# An antibody Fv against a pyridoxamine 5'-phosphate oxidase domain protein

## The covered surface

The surface covered by the binder centres on a short strand and the acid-rich loop that follows it, flanked by an arginine and a tryptophan presented from helices. It belongs to a putative pyridoxamine 5'-phosphate oxidase domain-containing protein from Actinomycetota. The binder is an antibody Fv, numbered sequentially along each chain rather than by an antibody convention.

Target sequence: MLVTTDPGPHAIPVSWPVRAGDRQILLSLKFDRGSLARLRERPQVALLILGGGNVALCARGTARVIAEQMPDAADYVAVRIDVEAIDDHRQSAFAVAGGIQRTVLDPAELHALEGRVNTLRAWADGQN

Starting design: VH: QVQLVQSGAEVKKPGASVKVSCKAFGYTFEYPFVHWVRQAPGQGLEWVGWILYIFGQTNYAQKFQGRVTMTRDTSISTAYMELSRLRSDDTAVYYCARSINGRRDLAIWGQGTMVTVSS VL: DIQMTQSPSSVSASVGDRVTIACRASESVSKLLNWYQQRPGKAPQLLIYAASNLQSGVPSRFSGSGSGTDFTLTINSLQPEDFATYYCQQAKSFRRTFGGGTKLEIK

Structure prediction before any mutation:
């Protein structure tokens, strides 16, 4: 979940953030998303991650556009979050067993998403 | 605050190559596309291509495919456009340009580089 | 490639006039359409981005409208510095394209 401000808080789900090194996260947003306009104005963002293996954290940092147009997806913008702090939200009484489960309604859209994620992963690996 | 400064005018003969540079000052050159646009004397603007500066991926207009090469050197904040097999109709001012905040516009332009191709 | 057709190719007008310049795309570009002004001997300058957003420092007498294939640039109450050439440009496809330009001349 990506959290932006302008001026109040606004949160959106994001499909597939990609880790890039120790303190960077890559993600893609459609060019017309309101959160993209917000992070251009106020680049301080938070990313809440809940997932399997008891992953419960909030990454806080500065967002910037790293590609105005993804090379393989003309309508998508690539964003990098430079992580400045990580808040640990794990609890002693409960463990997060899994993230949000989704049913694929359109296999072509899943394929397109996988293509964008592969591009972000390639960029993350090239920055090492 | 970002400024683009291009290399100086060039005079070339047909069949030669030219390499134009575009250096960025005042900062955040690191990630957006750098576009190249040309304008022949008395003519309109013609898009040549872009380079995704940090990753080096390129896209060229169809008519320049096979004759143009765009590169960059991130250590000196400089992008390059090389045009080969020059013809007299390649005589033009060549501009580099980029957006602000990763928008899909050309908000910042270099001063232009005149390339003259004559025998 | 997306073809951009700009009209008129030239227009004569007086200081204080209202001028409208049209731009048509061969296929939808959504709102991904920019407008530029170029004075003689100078690099182009961005006026309008994403169809209707005024670039910082551009006077409010400039406005843009449209979506899809049909776009307009309007200049209210022309000033002496507005006599220049104007270009539209789509940014929907990977390969950008410019319109042919509109030369605005003093009458």

At the outset, the heavy chain covers target Arg64, Ile66 and Ala67 in the strand, extends to Glu68 in the loop, and reaches the helical Arg40 and Trp123. The light chain meets the target loop from Gln69 to Asp75, along with target Phe31.

All structures and changes in binding described here are computed predictions, not laboratory measurements. Each mutant is made from, and compared with, the best design so far, called the template.

## Heavy-chain loops beside the target's arginines

The first mutant changes heavy-chain tyrosine 31 to glutamate, in CDR-H1, where the tyrosine has no consistent contact with the target. This mutant is predicted to bind worse, and the template stands. Its position on the target is uncertain, so contacts cannot explain the result. The aromatic ring may support the local structure in a way that a flexible acid does not.

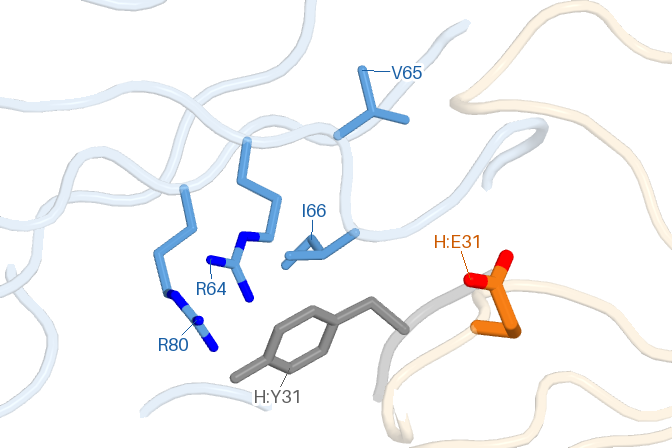
Heavy-chain tyrosine 31 to glutamate, with the old side chain in gray, the new one in orange, and target Arg64, Val65, Ile66 and Arg80 in blue. These views use one predicted model apiece and draw its polar contacts as dashes; the text follows the consensus of the predictions, so the two can differ.

In CDR-H3, heavy-chain asparagine 101 to proline replaces a residue that rests against target Arg40 and hydrogen-bonds to it through the backbone. The replacement weakens predicted binding and is not kept. No reliable arrangement of the complex emerges. Proline restricts backbone angles and lacks an amide hydrogen, so it plausibly disturbs the loop shape that meets the arginine.

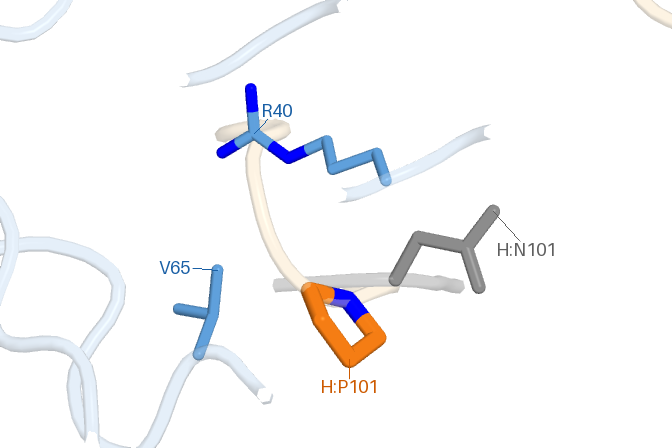
Heavy-chain asparagine 101 to proline, overlaid on the template's pose, with target Arg40 and Val65.

## The light chain at the acidic loop

Light-chain lysine 92 to tyrosine alters a CDR-L3 residue that forms a salt bridge with target Asp75 and a backbone hydrogen bond to target Gln69. According to the prediction, this makes the binder worse at holding the target, and the lysine stays. The mutant cannot be placed with confidence, but a neutral tyrosine cannot form a salt bridge, which suggests that the lost charge matters.

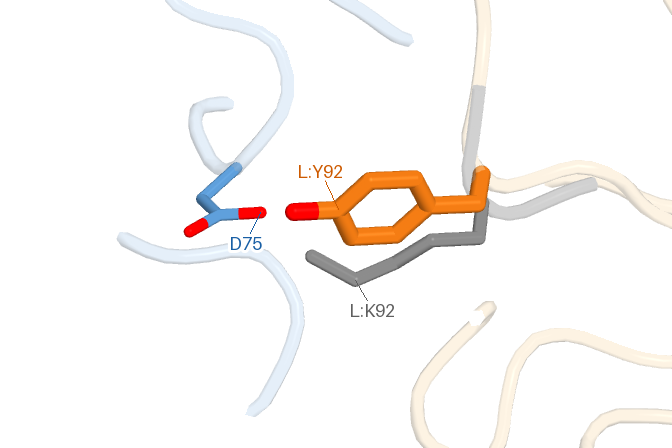
Light-chain lysine 92 to tyrosine, shown with target Asp75.

The adjacent replacement, light-chain serine 93 to leucine, affects a residue that only grazes target Gln69. The computed strength of binding shrinks, leaving the template unchanged. The bound geometry is too uncertain to assign new contacts. One possibility is that a bulky, branched side chain fits poorly in this part of CDR-L3, where the neighbours on both sides engage the target loop.

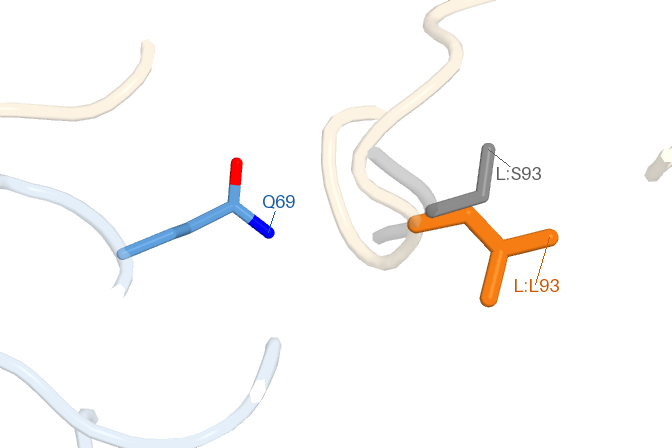
Light-chain serine 93 to leucine, shown with target Gln69.

## The heavy-chain face over loop and helices

Heavy-chain phenylalanine 33 to leucine exchanges a CDR-H1 ring that lies against target Glu68 and Gln69. Predicted affinity improves, and this mutant becomes the template. The leucine keeps the contact with target Glu68 but not with Gln69, while heavy-chain Trp50 now meets target Pro71. A smaller hydrophobic side chain may allow the target loop to settle more closely against the heavy chain.

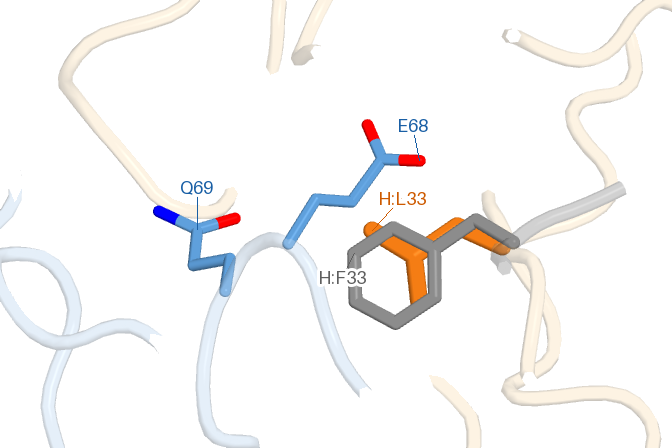
Heavy-chain phenylalanine 33 to leucine, shown with target Glu68 and Gln69.

In CDR-H2, heavy-chain phenylalanine 55 to alanine acts on a side chain that touches target Trp123 and Gln127 in the current template. Once it is made, the binder is expected to grip the target more tightly, and the alanine is carried forward. It still touches target Trp123, although the contact with Gln127 disappears. A methyl group apparently suffices here, and the ring may have crowded the helix. A larger contact surface is not necessarily a better fit.

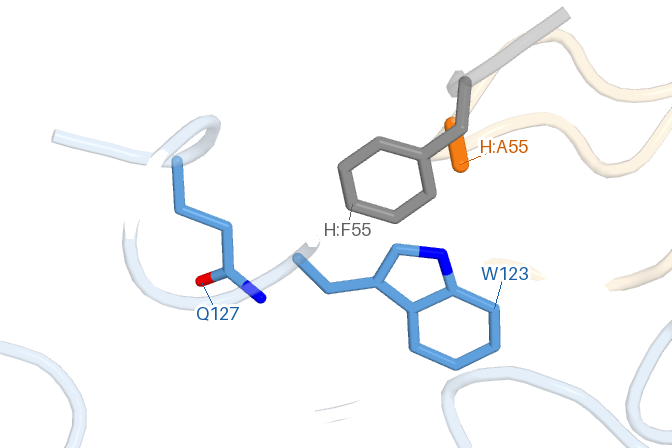
Heavy-chain phenylalanine 55 to alanine, shown with target Trp123 and Gln127.

Heavy-chain arginine 103 to glycine removes a CDR-H3 side chain that now only brushes target Arg40 and Glu68. The mutant binds far worse in the prediction and is set aside. It has no dependable bound arrangement, and the arginine's marginal contacts do not account for so large an effect. Glycine may make the loop too flexible, and the loss of positive charge near an acidic surface may also contribute.

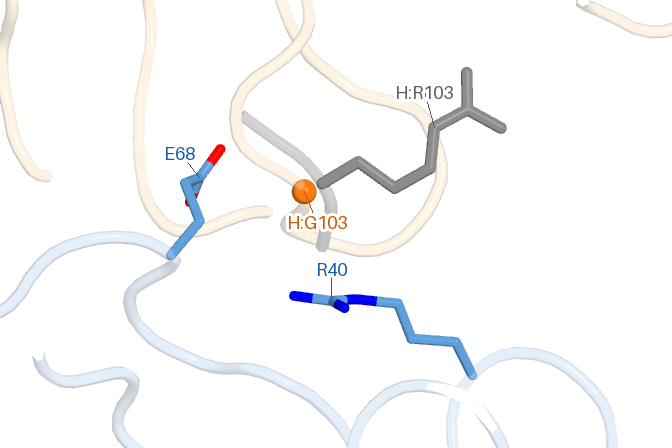
Heavy-chain arginine 103 to glycine, overlaid on the template's pose, with target Arg40 and Glu68.

## CDR-L3 around target Phe31 and Gln69

Light-chain lysine 92 to valine returns to the partner of target Asp75 and Gln69, which in this template also leans on target Phe31. The replacement weakens modelled binding and is not adopted. Valine preserves the backbone hydrogen bond to target Gln69, but the salt bridge is gone, and both this position and light-chain Ser30 lose contact with target Phe31. Together with the tyrosine mutant, this suggests that the site favors a long side chain ending in a positive charge.

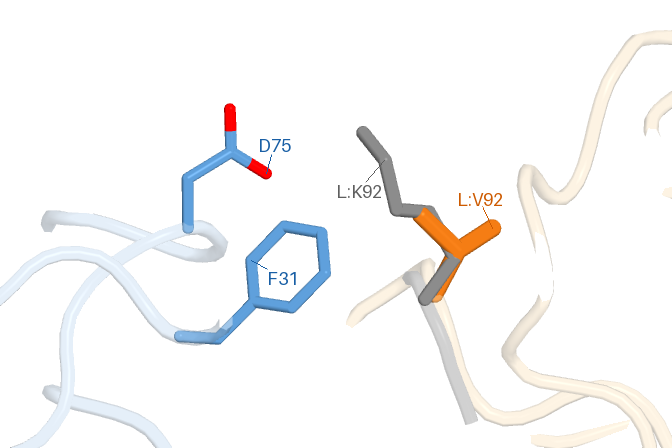
Light-chain lysine 92 to valine, shown with target Phe31 and Asp75.

Light-chain serine 93 to glutamine changes a residue whose backbone now hydrogen-bonds to target Gln69. The prediction makes this binder far worse at holding the target, so the serine remains. The hydrogen bond gives way to a glancing contact, and the wider interface shifts. Heavy-chain Trp50, heavy-chain Arg104 and light-chain Lys92 lose their packing against target Pro71, Glu68 and Phe31, respectively. Meanwhile heavy-chain Pro32, heavy-chain Arg104 and light-chain Phe94 gain contacts with target Glu68, Phe31 and Met70. Since nonpolar leucine and polar glutamine both fare poorly, size is a likelier cause than polarity.

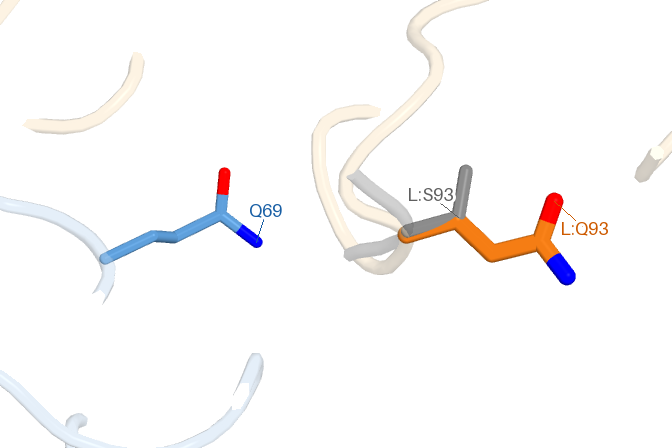
Light-chain serine 93 to glutamine, shown with target Gln69.

## The heavy chain along the strand and its flanks

Heavy-chain leucine 52 to asparagine concerns a CDR-H2 side chain seated among target Ala67, Pro71 and Trp123. Predicted affinity is greatly diminished, and the template keeps its leucine. The complex is too poorly defined to show what the asparagine touches. The two residues are similar in size, so the probable penalty is that of placing an amide against a largely nonpolar patch, where it gives up water with little in return.

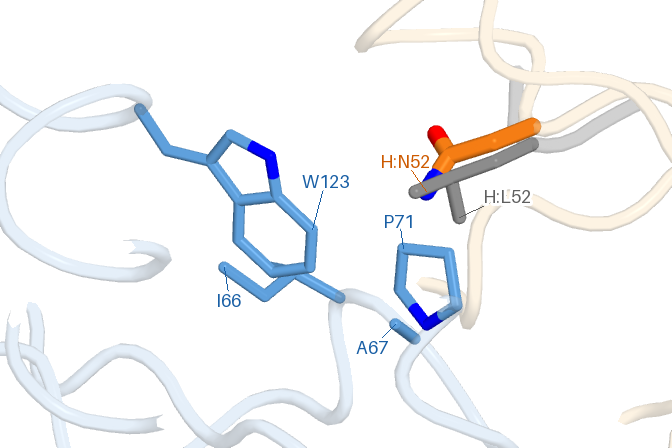
Heavy-chain leucine 52 to asparagine, overlaid on the template's pose, with target Ile66, Ala67, Pro71 and Trp123.

Heavy-chain tyrosine 31 to asparagine revisits CDR-H1, where the ring by now lies against target Ile66. With this replacement, the binder is expected to grip far more loosely than the template, which is retained. The asparagine scarcely reaches target Ile66. Like the earlier glutamate, it is smaller and more polar than tyrosine, and both results are consistent with a preference for a broad aromatic surface beside the strand.

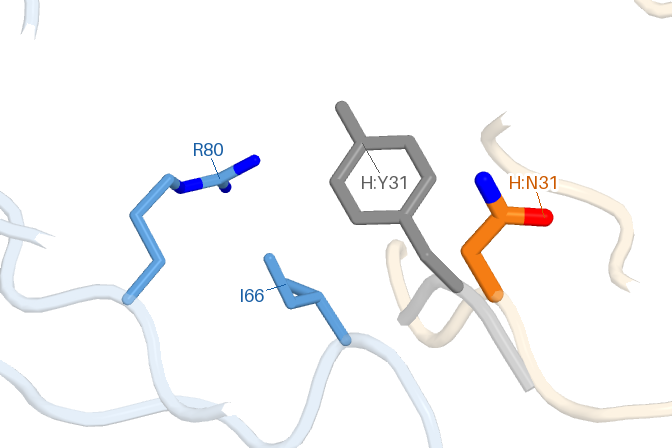
Heavy-chain tyrosine 31 to asparagine, shown with target Ile66 and Arg80.

Heavy-chain arginine 103 to lysine exchanges one basic residue for another, at a position in faint contact with target Arg40 and Glu68. The mutant is predicted to bind worse and is not carried forward. The lysine does lie against target Arg40, so a simple loss of contact is no explanation. The decline is milder than with glycine, suggesting that length or charge supplies part of what is needed and that arginine's guanidinium group adds something more.

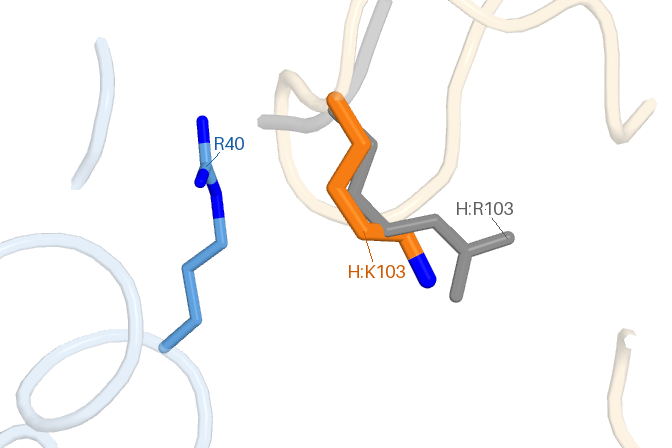
Heavy-chain arginine 103 to lysine, shown with target Arg40.

Heavy-chain isoleucine 54 to phenylalanine enlarges a CDR-H2 residue that touches target Ile66. The replacement strengthens predicted binding and enters the template. The ring maintains that contact and also reaches target Trp123, probably helping by joining strand and helix under one hydrophobic surface. An aromatic ring is thus favored at heavy-chain position 54, in a template that benefited from losing one at position 55.

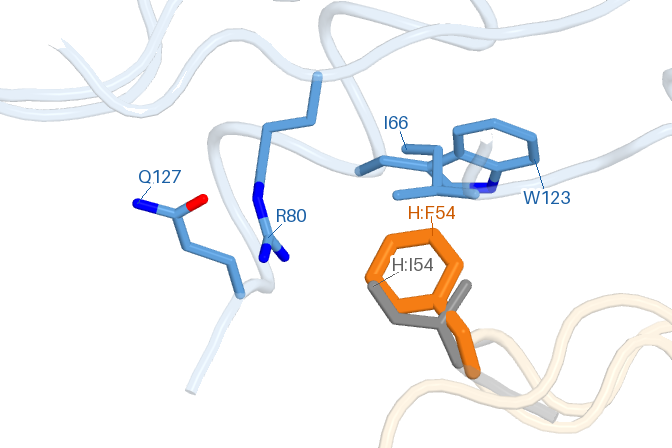
Heavy-chain isoleucine 54 to phenylalanine, shown with target Ile66, Arg80, Trp123 and Gln127.

Heavy-chain proline 32 to glycine replaces a CDR-H1 residue that sits against target Glu68. According to the prediction, the binder becomes better at holding the target, and this mutant is the new template. In place of the proline's contact, the glycine forms a backbone-to-backbone hydrogen bond with target Ile66. Removing the ring frees both an amide hydrogen and the backbone angles, which likely lets CDR-H1 pair with the target strand.

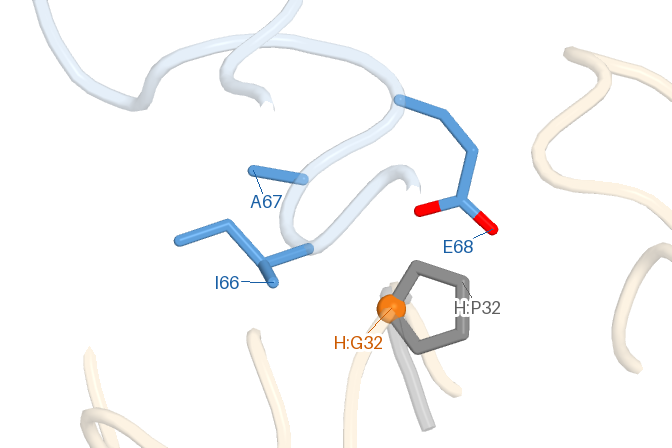
Heavy-chain proline 32 to glycine, shown with target Ile66, Ala67 and Glu68.

Heavy-chain asparagine 101 to leucine alters the CDR-H3 residue whose backbone still hydrogen-bonds to target Arg40. The computed strength of binding persists at about the same level, and the template is unchanged. Leucine makes the same backbone bond. Read alongside the proline mutant, this implies that backbone geometry matters more here than side-chain polarity.

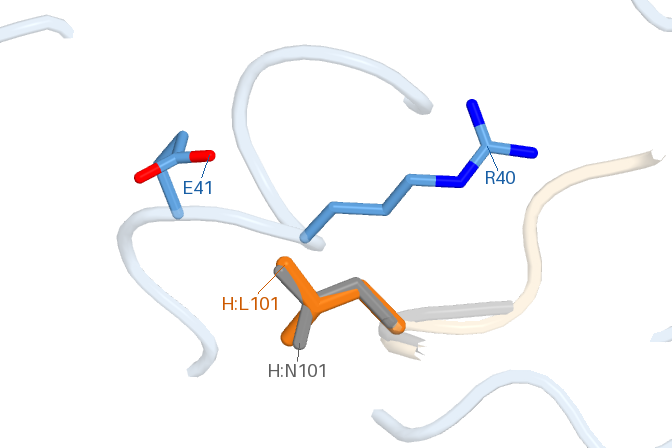
Heavy-chain asparagine 101 to leucine, shown with target Arg40 and Glu41.

## The interface as a whole

The best design carries four heavy-chain replacements: proline 32 to glycine, phenylalanine 33 to leucine, isoleucine 54 to phenylalanine and phenylalanine 55 to alanine. Its light chain is unaltered. It is predicted to bind far better than the starting design, and its interface is modelled with confidence.

Final design: VH: QVQLVQSGAEVKKPGASVKVSCKAFGYTFEYGLVHWVRQAPGQGLEWVGWILYFAGQTNYAQKFQGRVTMTRDTSISTAYMELSRLRSDDTAVYYCARSINGRRDLAIWGQGTMVTVSS VL: DIQMTQSPSSVSASVGDRVTIACRASESVSKLLNWYQQRPGKAPQLLIYAASNLQSGVPSRFSGSGSGTDFTLTINSLQPEDFATYYCQQAKSFRRTFGGGTKLEIK

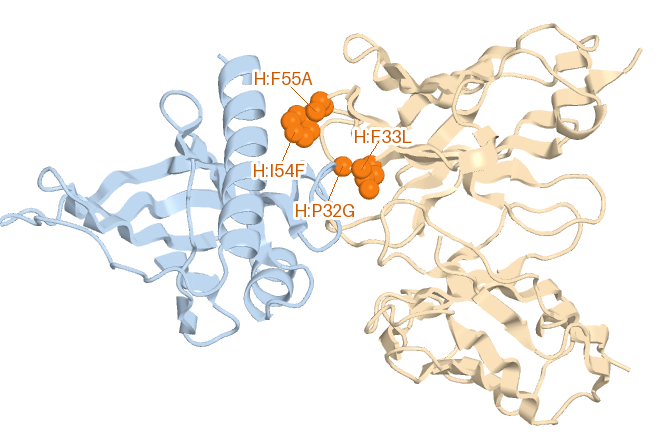
The whole final complex, with the target in pale blue, the binder in pale orange and the side chains that differ from the start as orange spheres.

Along the target strand, the predictions favor an aromatic residue at heavy-chain 31, where tyrosine finally contacts target Arg64 and Ile66 and hydrogen-bonds to Arg80. They favor glycine at heavy-chain 32 for backbone pairing, followed by a moderately sized hydrophobic residue against target Glu68. Around target Trp123, they favor nonpolar side chains of well-matched size: heavy-chain Leu52, Phe54 and Ala55.

At the acidic loop, the preference is for a long, positive side chain at light-chain 92, opposite target Asp75, and a small one at light-chain 93. Heavy-chain Ser99 and Arg104 and light-chain Phe94 and Arg96 also hold this loop in the model, and heavy-chain Glu30 pairs with target Arg64, although no mutant tests these positions. Near target Arg40, arginine is preferred at heavy-chain 103, while heavy-chain 101 accepts either asparagine or leucine.

The predictions argue against small polar or acidic residues at heavy-chain 31, a polar residue at heavy-chain 52, loss of charge at light-chain 92 and added bulk at light-chain 93. Changes in backbone freedom depend on their location: glycine is favored at heavy-chain 32, where it gains a hydrogen bond, whereas glycine at heavy-chain 103 and proline at heavy-chain 101 are best avoided.